# Antibody Fv variants against a molybdopterin synthase sulfur carrier subunit

The target was the molybdopterin synthase sulfur carrier subunit from the PVC group.

Target sequence: MIKVLFFAQLKDAFGVGERTMEAREGTTVSEFIQSLFEETAVARLKGLPMLYSINEDFVDENQALRDKDTLALLPPVAGG

Starting Fv, numbered sequentially along each chain: VH: EVQLVESGGGLVQPGGSLRLSCAASGFTVSDYFIHWVRQAPGKGLEWVASIYTNFDLIYYADSVKGRFTISADTSKNTAYLQMNSLRAEDTAVYYCARSDDNGNYAYWGQGTLVTVSS VL: DIQMTQSPSSLSASVGDRVTITCRASQSGLIAVAWYQQKPGKAPKLLIYSNKFLQSGVPSRFSGSRSGTDFTLTISSLQPEDFATYYCQQLTDGPPTFGQGTKVEIK

A model of the two together, with the target as the first chain:
């Protein structure tokens, strides 16, 4: 189980700032994001550029997720 | 190959107007954030405006709000910066840049000089 | 808005020196910093993204790190092509602000 934090456009689309979600041990951030954006509520945001952090440390999309990680999804800011 | 080419710079009097173009190749301009960043002579970088056409996102720096308008024309694969009510402090080299998938400004044009002087 | 205060404003160094440049964010939080190199008459070039990751094609002598609100670019052994001005940029909150730049000059 991981905690996922949603910021900006993602928070608005999901209607919440966080969710607890299942992720198989070793799933990469890119694999998890691909699955997440299959949900109807956020499908229109697929392709929006994002930064990722795991446990408050910024990572690239190839980083593997572990049980009890906190994954933050941060769309880019531009004066918004 | 991703390329950005700015044009439209020149000499203009205070209170005047100028339109800058950022011609894109190697990608579709509506699929990415396009940014204008300026650099006054001998000074640092200053973000000016950003557009992401496919997400209807447009942002401006406070210093240019109400005077500058960013836009894009997908049929010409070009972004624009319409600059009205120009001031001496708007004198700068204006760069356009494109974000990568993480929002970093990974691709830059070579810039176009705008000089606002009497 | 987050301000990025860059130090030093300039430095003189010799080929082979270790060079460290710092940006301090005005606020704490989840802050991602990119680092850019700019040579005279040229556009900036992205070096480091998300505090510590090397952009493709950038030599491994460049590295980035974070400690609290301090973000650091390090050049482990300065080369002749590294004499340039360096900028940090925060990308995670409010306007995407740049530091004022650090000019690295030949001693």
């Amino acid at each position: 189980m991981i905690k996922v934090l949603f910021f900006a456009q993602l928070k608005d689309a999901f209607g919440v700032g966080e969710r607890t979600m299942e992720a198989r041990e070793g799933t990469t951030v890119s694999e998890f994001i691909q699955s997440l954006f299959e949900e109807t509520a956020v499908a229109r945001l697929k392709g929006l550029p994002m930064l990722y952090s795991i446990n408050e440390d910024f990572v690239d999309e190839n980083q593997a997720l572990r049980d009890k990680d906190t994954l933050a999804l941060l769309p880019p800011v531009a004066g918004g | 190959e991703v390329q950005l080419v700015e044009s439209g710079g020149g000499l203009v009097q205070p209170g005047g107007s100028l339109r800058l173009s950022c011609a894109a190749s190697g990608f579709t301009v509506s699929d990415y954030f396009i940014h204008w960043v300026r650099q006054a002579p001998g000074k640092g970088l200053e973000w000016v405006a950003s557009i992401y056409t496919n997400f209807d996102l447009i942002y401006y720096a406070d210093s240019v709000k109400g005077r500058f308008t960013i836009s894009a024309d997908t049929s010409k694969n070009t972004a624009y910066l319409q600059m009205n009510s120009l001031r001496a402090e708007d004198t700068a080299v204006y760069y356009c840049a494109r974000s990568d998938d993480n929002g970093n400004y990974a691709y830059w044009g070579q810039g176009t000089l705008v000089t606002v002087s009497s | 808005d987050i301000q990025m205060t860059q130090s030093p404003s300039s430095l003189s160094a010799s080929v082979g020196d270790r060079v460290t440049i710092t940006c301090r964010a005005s606020q704490s939080g989840l802050i991602a910093v990119a680092w850019y190199q700019q040579k005279p008459g040229k556009a900036p070039k992205l070096l480091i993204y998300s505090n510590k990751f090397l952009q493709s094609g950038v030599p491994s002598r460049f590295s980035g790190s974070r400690s609290g609100t301090d973000f650091t670019l390090t050049i482990s052994s300065l080369q002749p092509e590294d004499f340039a001005t360096y900028y940090c940029q925060q990308l995670t909150d409010g306007p995407p602000t740049f530091g004022q730049g650090t000019k690295v000059e030949i001693k």

None of these binders was made or assayed, and all structures and binding effects are computed predictions.

## Heavy-chain loops and the light-chain CDR3 tip

The binder bearing heavy-chain F55E/N102V was predicted to underperform the starting design, which remained the incumbent. F55 had packed against target L45, G47 and L48, whereas E55 formed a salt bridge with target R44. V102 exchanged a hydrogen bond to the target M50 backbone for packing on M50 and L51. The salt bridge may have been poor compensation for the lost hydrophobic contact, although this variant alone could not separate the mutations.

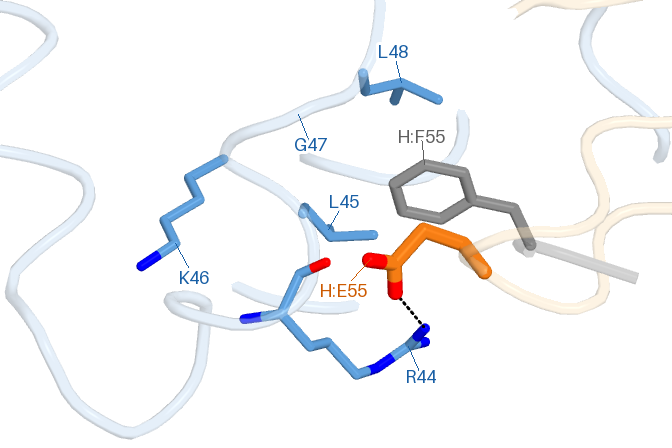
Heavy-chain F55E beside target R44 through L48, with the old side chain in gray, the new one in orange and target residues in blue. The close-ups each come from a single predicted structure, whose polar contacts are dashed; the description keeps to bonds found in a majority of the models.

The heavy-chain Y59F mutation spared predicted affinity. Both rings lay against target A78 and G79, suggesting that the hydroxyl contributed little.

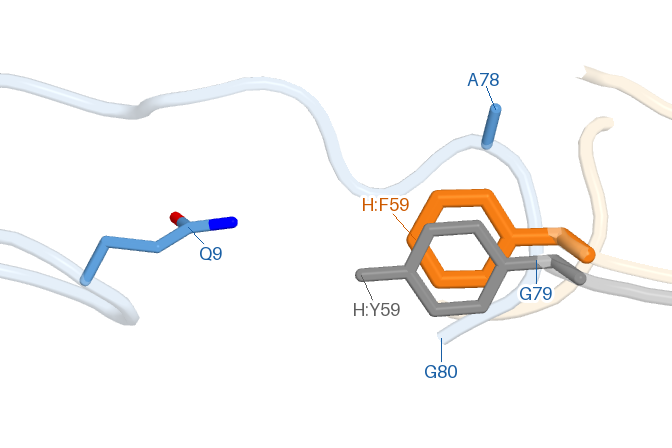
Heavy-chain Y59F with target Q9, A78, G79 and G80.

The outcome of light-chain P95T/P96I was no real change in predicted binding. The CDR3 prolines had packed on target G79 and A78, respectively, while T95 only grazed G79 and I96 grazed V77. This looser fit appeared tolerable.

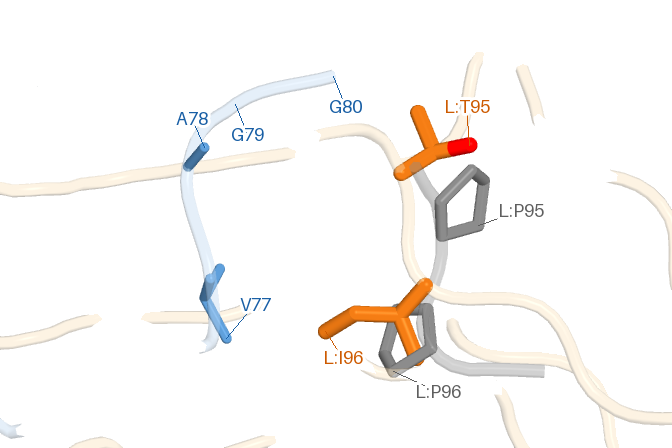
Light-chain P95T/P96I with target V77 through G80.

The binder bearing heavy-chain N102V alone performed like the incumbent in the predictions. Valine again packed on target M50 and L51, apparently offsetting the loss of the hydrogen bonds from heavy-chain N102 and D101 to the M50 backbone. This implicated F55E in the earlier decline.

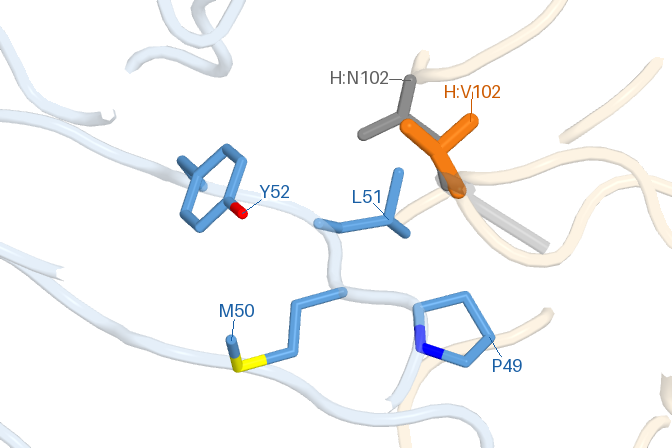
Heavy-chain N102V with target P49, M50, L51 and Y52.

The heavy-chain S50D mutation left modelled affinity about the same. Serine and aspartate each made only marginal contact with target A78, so the added charge had no evident partner.

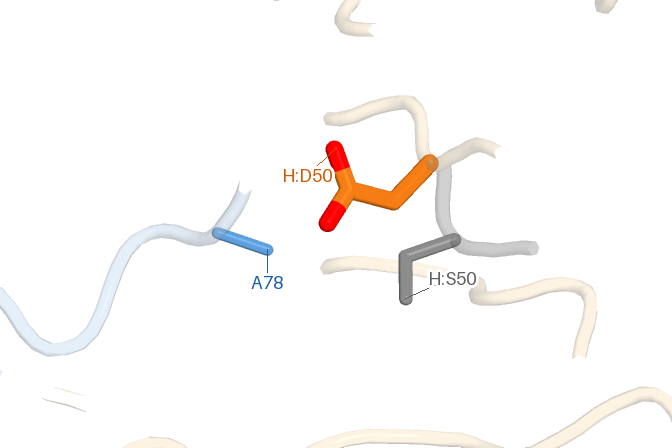
Heavy-chain S50D with target A78.

The outcome of heavy-chain Y59H was essentially unchanged predicted binding. Histidine retained the packing on target A78 and G79 and added a hydrogen bond to the A78 backbone. A flat ring seemed sufficient here, with no net benefit from the new bond.

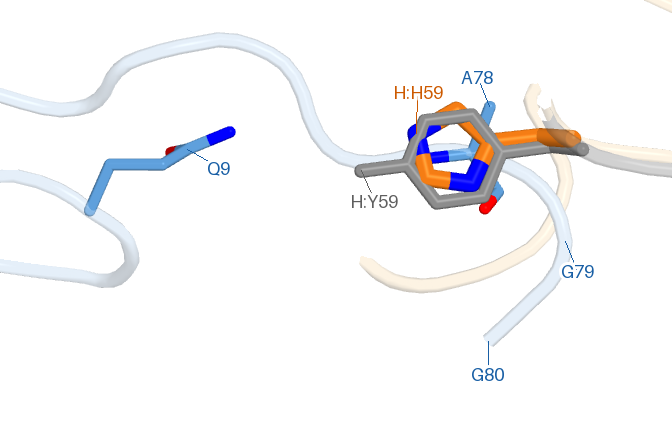
Heavy-chain Y59H with target Q9, A78, G79 and G80.

## Flanking contacts on both chains

The binder bearing heavy-chain F55G with light-chain L30F was predicted to match the incumbent. G55 gave up the contacts with target L45, G47 and L48. In light-chain CDR1, L30 had rested on target E56, F58 and L74, and the larger F30 left F58 but also reached F7, S53 and A72. Broader packing on one flank may have balanced the loss on the other.

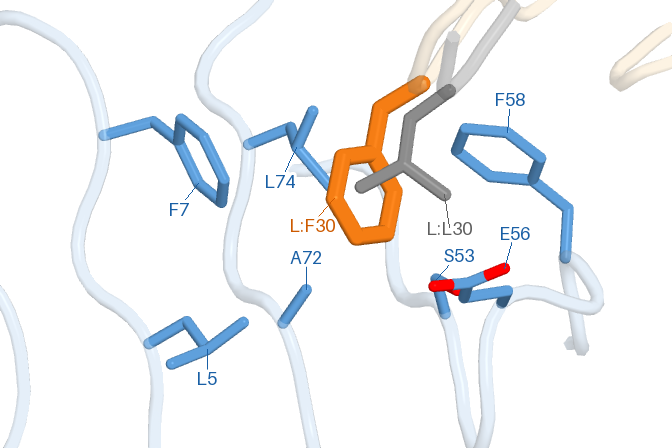
Light-chain L30F with target F7, S53, E56, F58, A72 and L74.

Heavy-chain Y59I combined with light-chain S50D severely compromised predicted affinity. Y59 had covered target A78 and G79, and S50 had lain at the edge of target L51 and F58. No reliable pose emerged, so removal of the ring and placement of a charge beside hydrophobic residues both remained possible causes.

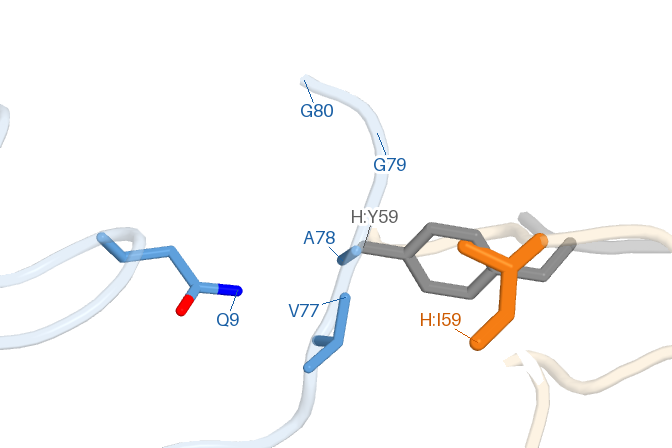
Heavy-chain Y59I with target Q9 and V77 through G80.

The outcome of heavy-chain F33I with light-chain G94Y was a predicted loss of binding. F33 had packed on target P76, and G94 had made a backbone hydrogen bond with target G79. The variant could not be placed with confidence. Losing the aromatic face or crowding the close backbone approach could each have contributed.

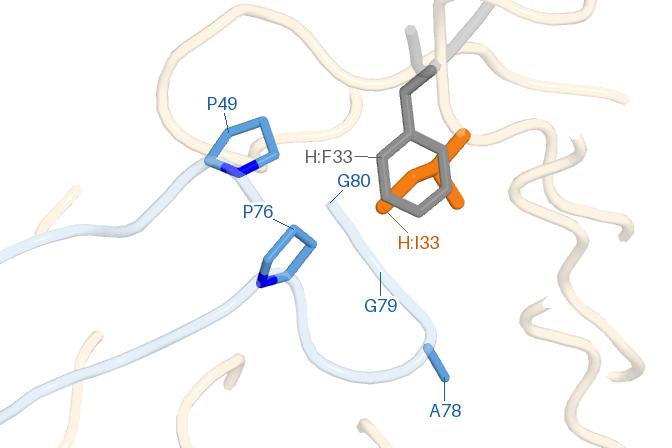
Heavy-chain F33I with target P49, P76, A78, G79 and G80.

## The CDR3 loops and adjoining CDR1 positions

The binder bearing heavy-chain D100W performed on a par with the incumbent in the model. Like aspartate, tryptophan scarcely reached target P49, so its bulk added no useful packing. Heavy-chain N102 lost its hydrogen bond to target M50, and heavy-chain D101 sat near the like-charged target E61, without an evident net cost.

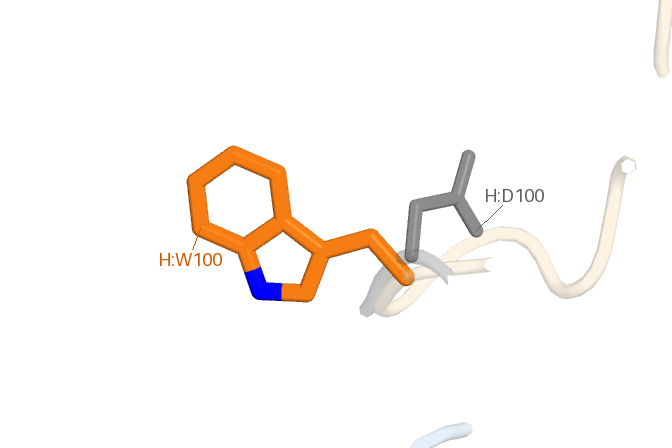
Heavy-chain D100W, with no target residue near enough to be drawn.

The light-chain L91I mutation boosted predicted affinity, and this variant became the incumbent. Leucine had only brushed target L51, P76 and V77, whereas isoleucine packed against L51, although light-chain T92 lost contact with target L74. Because the two side chains are equal in size and similarly nonpolar, the gain probably came from the better fit of a β-branched shape.

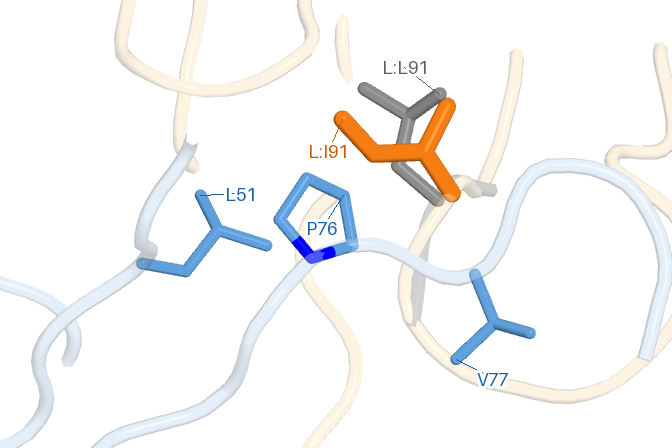
Light-chain L91I with target L51, P76 and V77.

The outcome of light-chain A32V/P96Y was a large predicted loss of binding. A32 had fitted against target L51 and F58, and P96 against target A78. Both replacements were larger and may have overfilled close contacts, but without a dependable pose neither could be singled out.

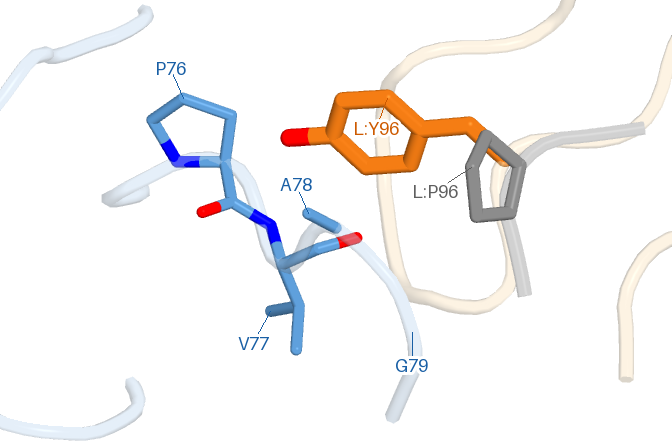
Light-chain P96Y, laid onto the earlier design's pose, with target P76 through G79.

The binder bearing heavy-chain F33Y with light-chain P95T was predicted to outperform the incumbent and replaced it. Y33 kept the packing on target P49 and A78 that F33 made in the L91I background. T95 packed on target G79, which P95 now only skimmed, and heavy-chain S50 gained a hydrogen bond to the target A78 backbone. A closer hold on the target's C-terminal tail plausibly explained the gain, though neither mutation was tested alone.

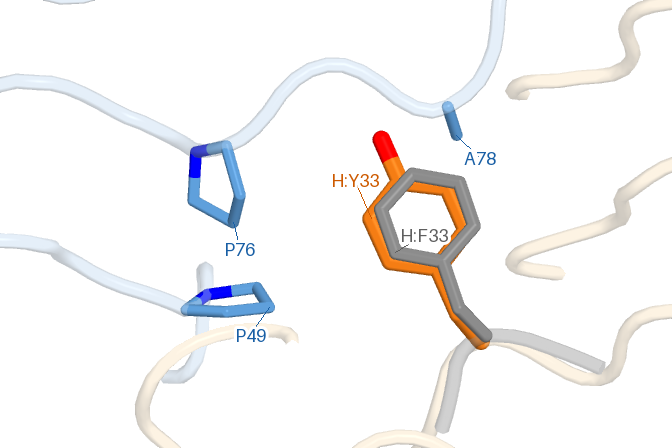
Heavy-chain F33Y with target P49, P76 and A78.

## The CDR2 loops and the surroundings of the target's tail

Heavy-chain F55L paired with light-chain F53K compromised predicted affinity. L55 made only glancing contact with target R44, L45 and L48, in place of the firm packing of F55. F53 had lain on target V59 and D60, but K53 found no stable partner despite that nearby acid. Losing aromatic packing on both flanks was a likely cause.

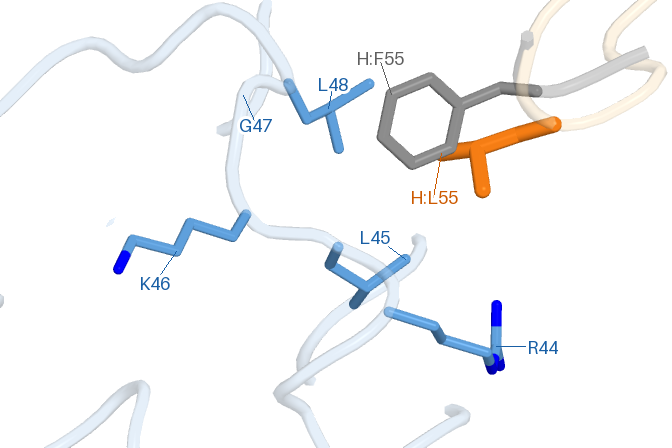
Heavy-chain F55L with target R44 through L48.

The outcome of heavy-chain D101S was no appreciable change in predicted binding. Its hydrogen bond to target M50 ran from backbone to backbone and survived the substitution, suggesting that the side chain mattered little.

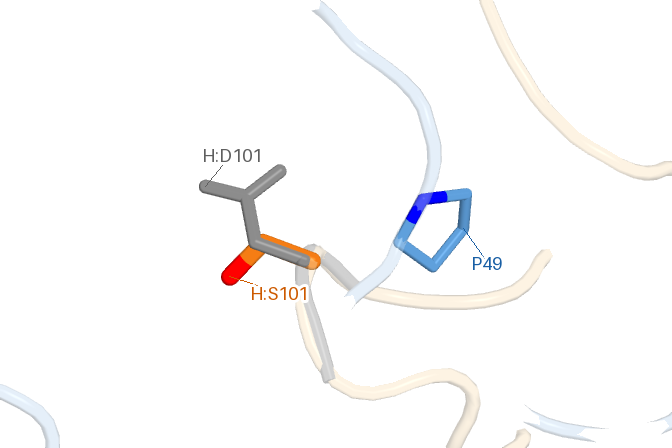
Heavy-chain D101S with target P49.

The binder bearing heavy-chain H35F with light-chain D93S outperformed the incumbent in the predictions and was carried forward. Before and after mutation, position 35 lay at the fringe of target A78 and position 93 at the fringe of target V77. Light-chain P96 gained packing on V77. Lower polarity around these nonpolar residues may have helped, but the direct contacts explained little and the mutations were not separated.

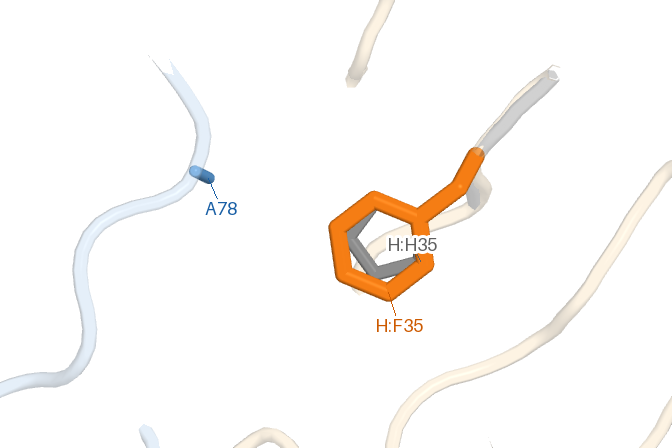
Heavy-chain H35F with target A78.

The heavy-chain L57E/D101S mutations spared predicted affinity and were not retained. L57 had lightly touched target Q9 and L48, whereas E57 hydrogen-bonded to Q9, and S101 kept the backbone bond with target M50. Heavy-chain W47 and Y52 lost packing on target A78 and P49, respectively, perhaps cancelling any benefit.

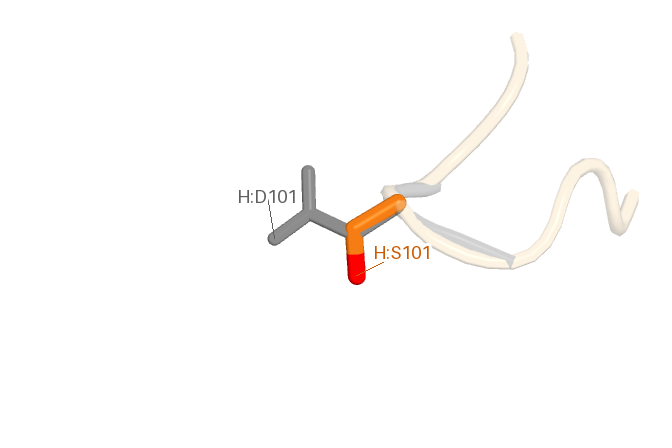
Heavy-chain D101S, with no target residue close enough to be shown.

## The resulting interface

The best design carried heavy-chain F33Y/H35F and light-chain L91I/D93S/P95T. It had a confidently modelled interface and was predicted to bind far better than the starting design.

Final sequence: VH: EVQLVESGGGLVQPGGSLRLSCAASGFTVSDYYIFWVRQAPGKGLEWVASIYTNFDLIYYADSVKGRFTISADTSKNTAYLQMNSLRAEDTAVYYCARSDDNGNYAYWGQGTLVTVSS VL: DIQMTQSPSSLSASVGDRVTITCRASQSGLIAVAWYQQKPGKAPKLLIYSNKFLQSGVPSRFSGSRSGTDFTLTISSLQPEDFATYYCQQITSGTPTFGQGTKVEIK

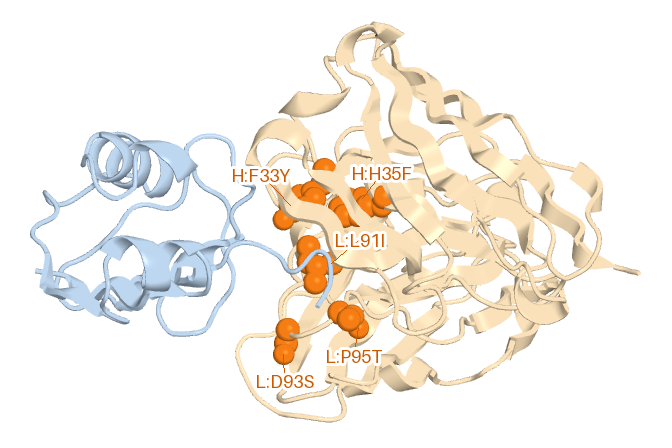
The final complex, with the target in pale blue, the binder in pale orange and side chains that differ from the start as orange spheres.

The predictions favored close, largely uncharged packing around the target's tail, P76 through G80. Heavy-chain Y33, W47 and Y59 supplied aromatic faces, with F or H also tolerated at 59, and heavy-chain S50 bonded to the A78 backbone. Light-chain T95 and P96 provided compact contacts. The clearest single preference was for β-branched I91 in the light chain, which packed on target L51 and P76 and made a backbone bond to V77.

On one flank, the models favored keeping aromatic heavy-chain Y52 and F55 against target L45 and G47 through P49. Heavy-chain D101 and N102 held the target M50 backbone but accepted serine and valine, respectively. On the other flank, light-chain L30, small A32 and T92 met target F58, while aromatic light-chain F53 covered target V59 and D60.

The predictions argued against trading ring packing for charge, and new polar bonds did not by themselves ensure a gain. Though seen only in paired mutations, the other changes to avoid were isoleucine at heavy-chain 33 or 59, added bulk at light-chain 32 or 94, tyrosine at light-chain 96, and an acid at light-chain 50.